Tuning an antibody against a DUF7718 domain-containing protein

The starting design was an antibody Fv, a VH chain paired with a VL chain, with no settled position on its target, a DUF7718 domain-containing protein. Every structure and binding effect described here was computed, not measured.

Target sequence: MSATEYVVPLGENARKRHYHESEKGKITAFVVQLEVFVNDQWREVIRYDSAHGFAHMDRYYLDGRKVKKDLNLDLSEALTLADEDIKENWKAYQRVFLEGR

Starting design: VH: QVQLVQSGAEVKKPGASVKVSCKASGYTFTDDRIHWVRQAPGQGLEWMGRIKPSSGTTKYAPRLQDRVTMTRDTSTSTVYMELSSLRSEDTAVYYCARDGDEALDYWGQGTTVTVSS VL: DVVMTQSPLSLPVTLGQPASISCKSSQSLMLGIDKNLLNWFQQRPGQSPRRLIYEASNRDSGVPDRFSGSGSGTDFTLKISRVEAEDVGVYYCMQDKRLPPTFGQGTRLEIK

Backbone model:
Amino acid sequence: MSATEYVVPLGENARKRHYHESEKGKITAFVVQLEVFVNDQWREVIRYDSAHGFAHMDRYYLDGRKVKKDLNLDLSEALTLADEDIKENWKAYQRVFLEGR
Amino acid sequence: QVQLVQSGAEVKKPGASVKVSCKASGYTFTDDRIHWVRQAPGQGLEWMGRIKPSSGTTKYAPRLQDRVTMTRDTSTSTVYMELSSLRSEDTAVYYCARDGDEALDYWGQGTTVTVSS
Amino acid sequence: DVVMTQSPLSLPVTLGQPASISCKSSQSLMLGIDKNLLNWFQQRPGQSPRRLIYEASNRDSGVPDRFSGSGSGTDFTLKISRVEAEDVGVYYCMQDKRLPPTFGQGTRLEIK
């Protein structure tokens, strides 16, 4: 059983947090999320994780609203999708979060 | 207003099968997984497996995987759990439970299955 | 499988007094840096289980504020600040970080 965690700066007020656990070459748990800095704190904007034994995505809004979506992917596929989605789309996610749309 | 309503009690002989139904209402049936959990008399809770109604995809407890089958009918918003080759130790109350935003937030009323010779 | 161990297994309590139930897991239930995937359920006599607490410390809607959950990693506690007659039943912890989800043995709370 091994665990990996790292943070990747994306911009001045945005970062990706990556966490996964693996066992016998298979992903057994993960979190990948976009965090943005606002009002002197880092806030979650979009989070992909494996809680409850399956992959899903939570989307957060500045007003406190939260939307959850099942990914219907195995954990390895979901981890890859999550990393790529945040890498490619973080600016759009940040803009929507900060504008309250 | 989320509600899970299960079929009635069953009495079975060893070697038979039982099929328990769980009808969901008050939410979009295909959005959430349904789990089955059983409780033998005087005992704790044992997870049996789950089904994702949108795809029919299942995961079963390894101990039961050779004997349990879970299915769904999206037109009636109903999931089914069938347990075959029944033994006396399968005597239990069988619950369905929804896996919504957080695990197992709503439970059915339970279905008593008695296996006796 | 993740083993969940509860103590005590039997908990007689005087009405109006506090109660405390321990749950220990064989592996950390922390996912990343912030979520502990530990739930508490109440099963009143003759009824289905009811979720009280999710993610270690979040009370479900409609659960009285005399119930609180705490803990992190492998050690978790459910507290009832003042036990009422309606609190009689069996309390279970459950982890849902790893398949299969697993439950503690249960703690039977009784009024003495």

Numbering runs sequentially along each chain rather than following an antibody scheme. Each variant was made from the best design so far, the parent, and compared with it.

The first variant combined VH S55T in CDR-H2 with VL G32L/D34Y in CDR-L1. With the parent's placement uncertain, the old residues had no known partners. Carrying these substitutions, the binder was predicted to bind worse than the parent. Each added bulk, but no dependable pose emerged to explain the loss, and the starting design stayed.

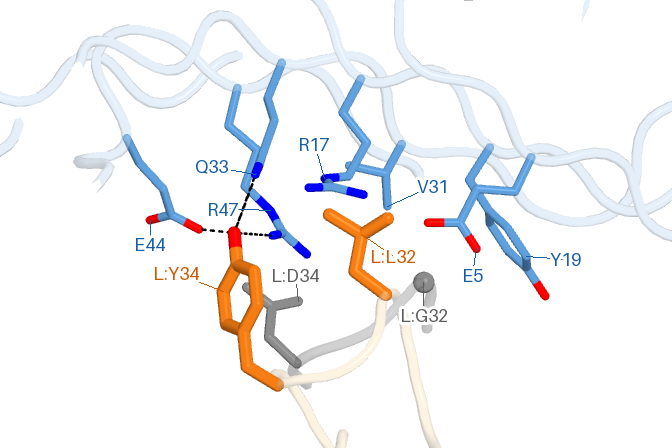
VL G32L/D34Y with target Arg17, Tyr19, Glu44 and Arg47; close-ups show old side chains in gray, new ones in orange and target residues in blue. Dashes in these pictures mark polar contacts in a single prediction; the description keeps to bonds found in a majority of the models.

VH D99S and VL D34Y/R98A removed charges from CDR-H3, CDR-L1 and CDR-L3. Against the parent, the combination likely lost on predicted binding. Serine, tyrosine and alanine cannot form salt bridges, though neither design was placed well enough to show whether any had been broken.

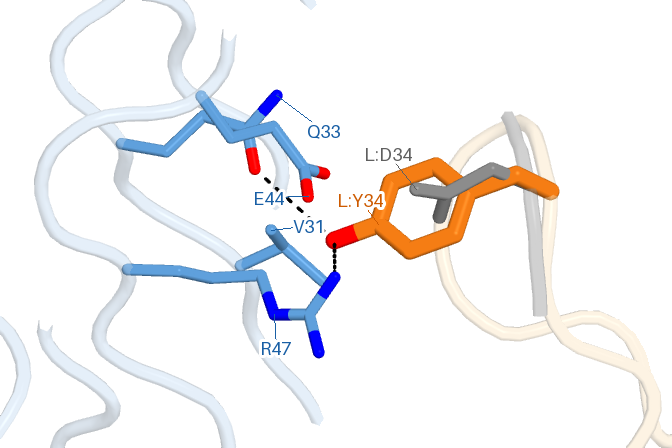
VL D34Y with target Val31, Gln33, Glu44 and Arg47.

VH R33Y in CDR-H1 and VL K35H in CDR-L1 exchanged long, positive side chains for rings. Computed binding deteriorated versus the parent. Losing charge or reach may have mattered, but the interface remained unresolved.

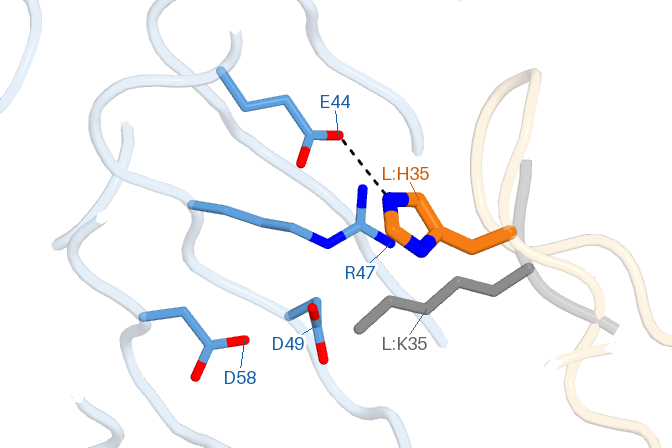
VL K35H with target Glu44, Arg47, Asp49 and Asp58.

VH R33Y appeared again, now with VL K35E, which reversed the lysine's charge. With this pair, the binder was expected to bind less well than the parent. The shared tyrosine could have accounted for both results, as could the loss of VL Lys35.

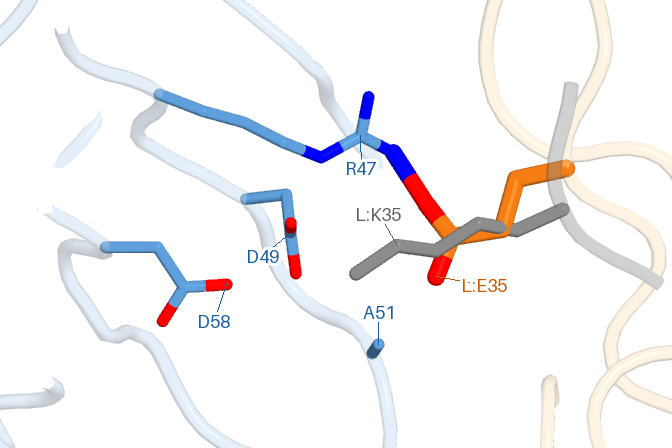
VL K35E beside target Arg47, Asp49, Ala51 and Asp58.

VH R33A cut the arginine back to a methyl group, while VL Q27Y/L31Y put aromatic rings into CDR-L1. Set against the parent, this variant likely fell behind on modelled binding. It found no clear seat on the target, leaving the cause open.

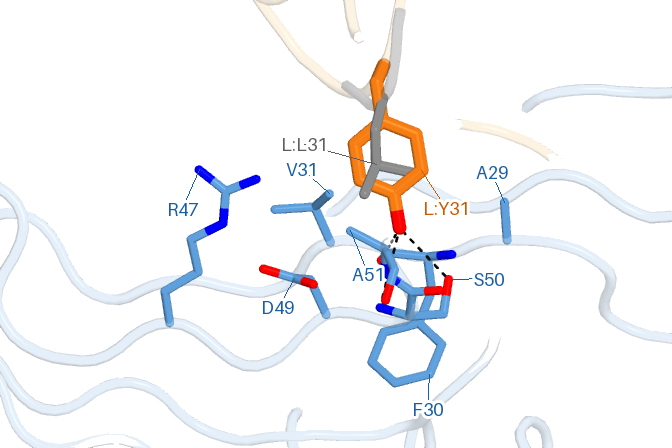
VL L31Y with target Val31, Arg47, Asp49 and Ala51.

VL G32I/K97F replaced a flexible CDR-L1 glycine and a charged CDR-L3 lysine with hydrophobic residues. Predicted binding declined relative to the parent. The branched isoleucine might have restricted its loop, or the lysine's charge might have been useful.

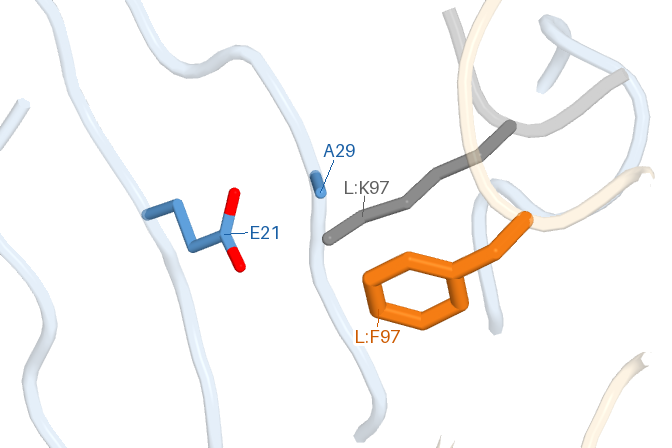
VL K97F with target Glu21 and Ala29.

VH E102D and VL K97R preserved charge, shortening an acid in CDR-H3 and broadening a basic group in CDR-L3. Carrying both, the binder was predicted to bind more weakly than the parent. No contacts could be trusted, but the result suggested that side-chain geometry mattered at one or both positions.

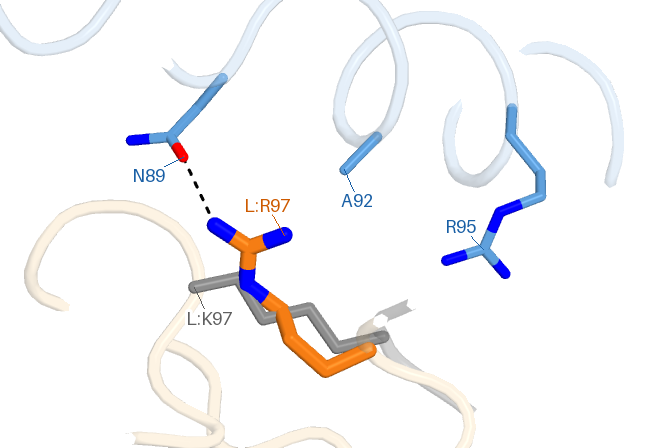
VL K97R with target Asn89, Ala92 and Arg95, the old binder laid onto the new pose.

VH R50S in CDR-H2 came with VL D34Y/R98L, making all three positions neutral. Against the parent, the set likely lost ground in computed binding. Every variant containing VL D34Y had fared poorly, but always with other substitutions, so the tyrosine could not take the blame alone.

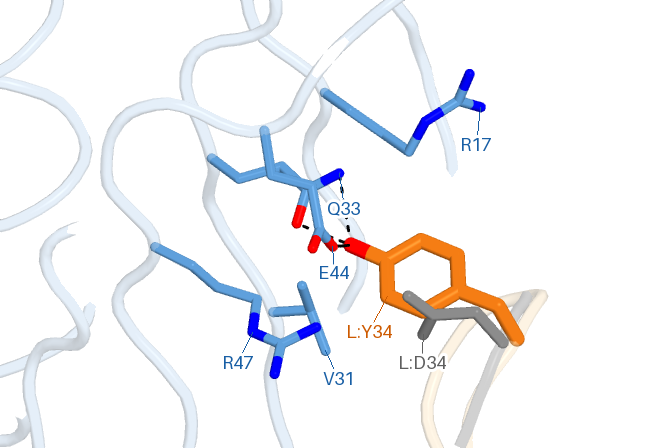
VL D34Y beside target Arg17, Gln33, Glu44 and Arg47.

VH R33K kept a positive charge, and VL L31I moved a hydrophobic side chain's branch closer to the backbone. Modelled binding weakened versus the parent. Shape may again have counted, although the binder's position was too uncertain to say where.

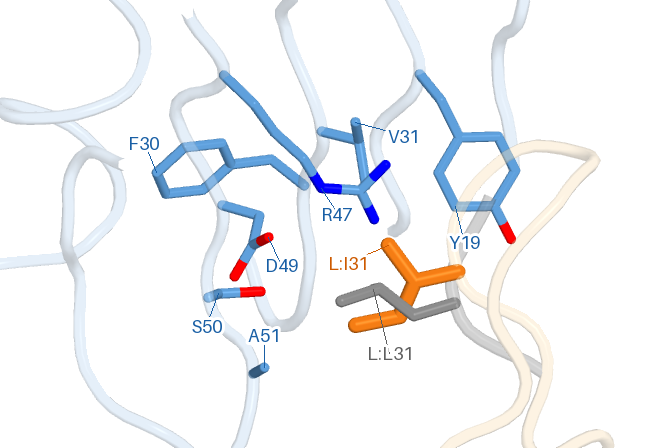
VL L31I with target Tyr19, Val31, Asp49 and Ala51.

VH R33W installed the largest aromatic side chain, alongside the charge reversal VL K35E. With these changes, the binder was expected to bind worse than the parent. Tryptophan, like tyrosine before it, had failed to make this pairing useful, and no reliable interface showed why.

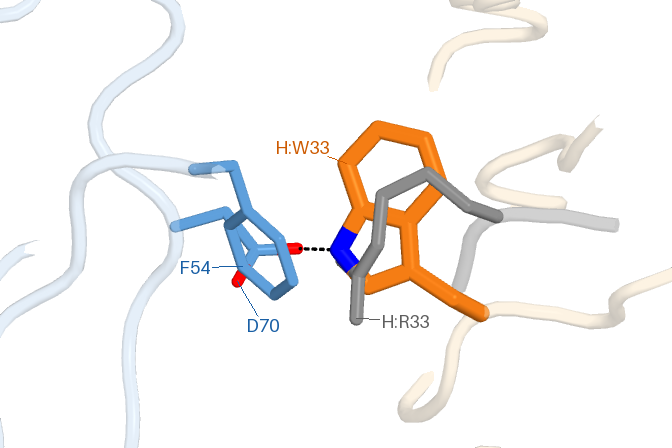
VH R33W with target Phe54 and Asp70.

VL L31G/L37S traded two CDR-L1 leucines for much smaller residues. Compared with the parent, the pair likely lost on predicted binding. Less hydrophobic surface and a floppier loop were both plausible reasons.

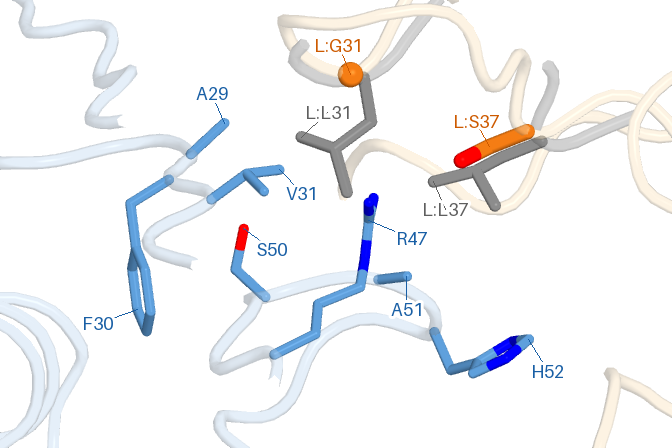
VL L31G/L37S with target Val31, Arg47, Ala51 and His52.

VH R33F was joined by VL D96T/R98Q, which swapped an acid and a base in CDR-L3 for neutral polar residues. Computed binding fell below the parent's, with the pose still undetermined. Small, aromatic and basic replacements for VH Arg33 had all appeared in losing variants, hinting at a preference for arginine, though none was tried alone.

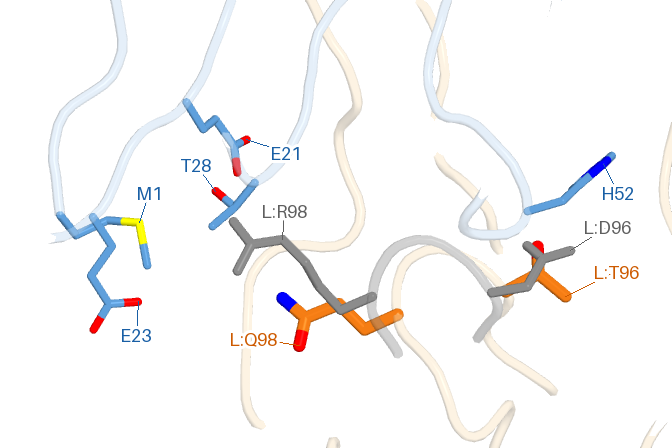
VL D96T/R98Q with target Glu21, Glu23, Thr28 and His52.

VH K52S removed a positive charge from CDR-H2, and VL L31P constrained the CDR-L1 backbone. Carrying the pair, the binder was predicted to bind less well than the parent. As with tyrosine, isoleucine and glycine at this VL position, the leucine's shape may have been missed, but the accompanying substitution could equally have been responsible.

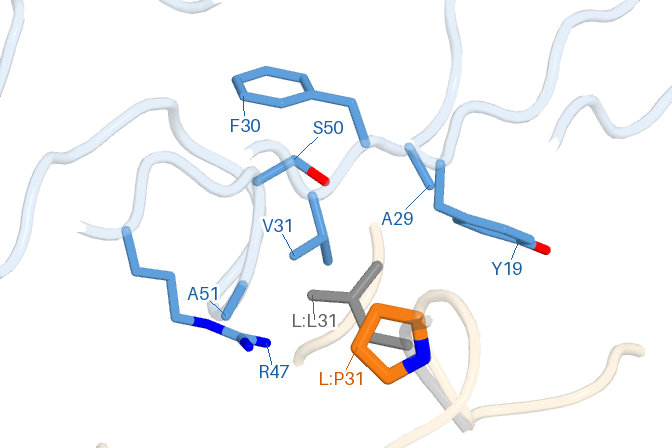
VL L31P with target Tyr19, Val31, Arg47 and Ala51.

VL G32N/D34P/K97R altered the backbone preferences of CDR-L1 and revisited arginine in CDR-L3. Against the parent, it likely came off worse in modelled binding. Removing glycine and adding proline may have favored an unhelpful loop shape, though there were no firm contacts to check. The starting design remained the parent.

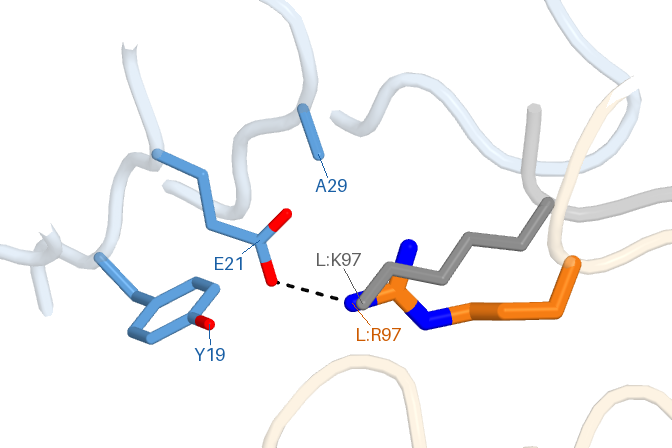
VL K97R with target Tyr19, Glu21 and Ala29.

VH S55T added a methyl group in CDR-H2, and VL I33F replaced a branched CDR-L1 side chain with a flat ring. Neither old residue had an assignable partner. Predicted binding improved greatly over the parent, and this variant took its place. The binder now had a defined pose, with VL Phe33 lying against target Arg17, Tyr19, Val31 and Gln33, while VH Thr55 only grazed target Asn72. A broad ring suits such a patch of strand residues, where it can cover aromatic and aliphatic groups along with the stems of polar side chains. That made phenylalanine the likelier contributor, especially as VH S55T had also appeared in a losing variant, but neither substitution was isolated.

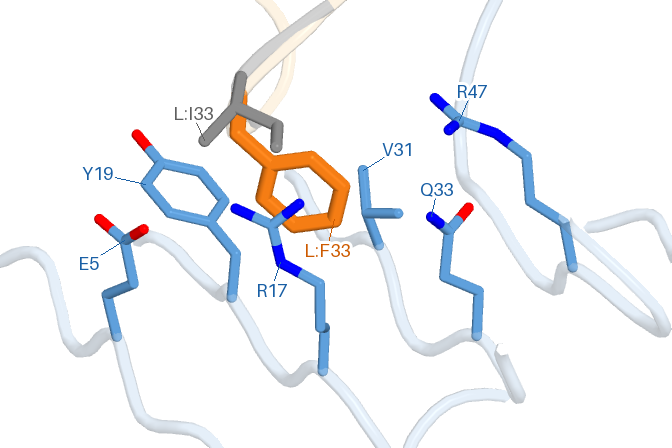
VL I33F with target Arg17, Tyr19, Val31 and Gln33.

Next came VH D99F and VL Q27H. In the parent, VH Asp99 in CDR-H3 lightly touched target His52 and Phe54, and VL Gln27 in CDR-L1 brushed target Glu23. Carrying these substitutions, the binder was predicted to bind better than the parent, and both were carried forward. VL His27 rested against target Met1, whereas VH Phe99 held no lasting contact with the target. Further along CDR-H3, however, VH Asp101 gained packing against target His52 and a salt bridge to target Lys68, and VH Glu102 formed a salt bridge with target Lys66. The benefit may have been indirect, through a shift that brought the loop's acids toward the target's lysines, and it could not be assigned to either substitution.

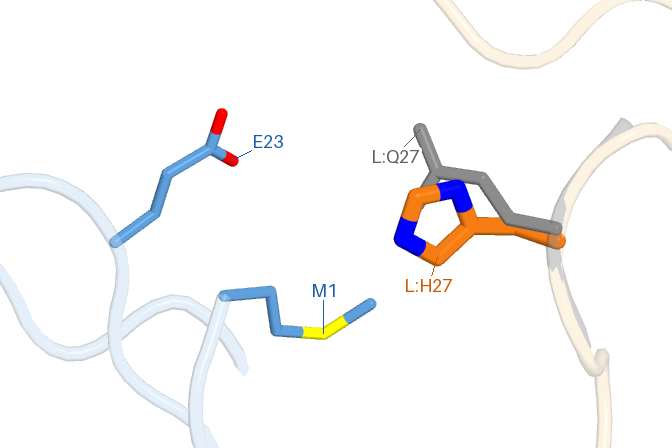
VL Q27H with target Met1 and Glu23.

VH F99D restored the aspartate, together with VL M30L/P101F. Neither VH Phe99 nor VL Pro101 in CDR-L3 had consistently reached the target, and VL Met30 in CDR-L1 only skimmed target Tyr19 and Glu21. Against the parent, the combination likely won on predicted binding, and it was kept. VH Asp99 now hydrogen-bonded to target His52 and pressed against it, while VL Phe101 and VH Ala103 closed in on the same histidine. VL Leu30 kept the methionine's glancing contacts. Elsewhere, VH Lys52 gained packing against target Phe54, but VH Arg33 lost its salt bridge to target Asp70, and VH Arg50 lost its hydrogen bonds to the backbone of target His52 and Gly53. Histidine offers both a ring to pack against and nitrogens for hydrogen bonding, so a pocket serving both plausibly outweighed those losses. Since leaving aspartate and returning to it had each accompanied a gain, its value probably depended on its neighbors.

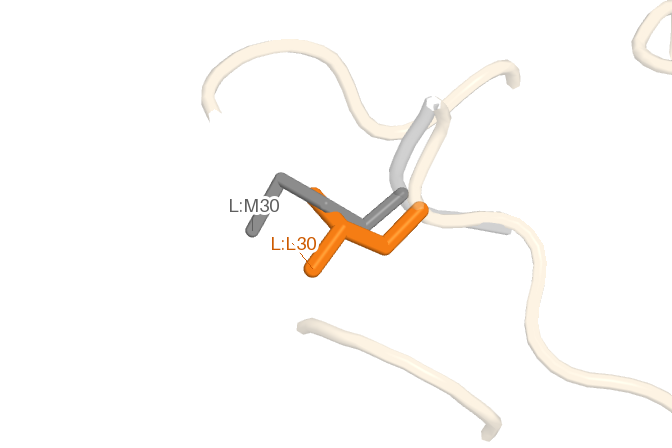
VL M30L, with no target residue close enough to be drawn.

That variant was the best overall, with a confidently modelled interface and far better predicted binding than the start. It carried VH S55T and VL Q27H/M30L/I33F/P101F.

Final design: VH: QVQLVQSGAEVKKPGASVKVSCKASGYTFTDDRIHWVRQAPGQGLEWMGRIKPSTGTTKYAPRLQDRVTMTRDTSTSTVYMELSSLRSEDTAVYYCARDGDEALDYWGQGTTVTVSS VL: DVVMTQSPLSLPVTLGQPASISCKSSHSLLLGFDKNLLNWFQQRPGQSPRRLIYEASNRDSGVPDRFSGSGSGTDFTLKISRVEAEDVGVYYCMQDKRLPFTFGQGTRLEIK

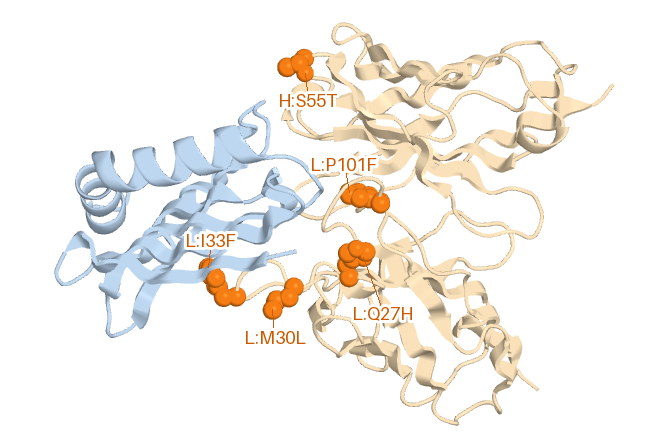
The whole final complex, with the target in pale blue, the binder in pale orange and side chains that differ from the start as orange spheres.

Against this target, the predictions favored hydrophobic cover for the strands and a pocket for the loop bearing His52. The cover came from an aromatic ring, VL Phe33, over target Arg17, Tyr19, Val31 and Gln33, supported by aliphatic VL Leu31 on target Val31, Asp49 and Ala51, and VL Leu37 on target Ala51. The pocket combined a hydrogen-bonding acid at VH Asp99, a ring at VL Phe101, a small side chain at VH Ala103 and a backbone hydrogen bond from VL Asp96. Nearby, the long side chains of VH Arg33 and Lys52 lay against target Phe54.

Around these patches, the predictions favored complementary charges. Basic VH Lys52, VL Lys97 and VL Arg98 paired with target Asp70, Glu21 and Glu23, respectively, while acidic VH Asp101 and VL Asp34 paired with target Lys66 and Arg47. The match was imperfect, since VL Asp34 also sat near target Glu44 and VL Lys35 leaned on target Arg47, yet no variant removing either binder charge came out ahead.

The predictions argued against stripping those charges, replacing VH Arg33 or VL Leu31, and assuming that a conservative swap such as VL K97R would be harmless. These cautions came from combined substitutions in a poorly placed binder, so they carried less weight than the pattern in the improved designs: an aromatic ring on the strand patch, and both packing and hydrogen bonding around target His52.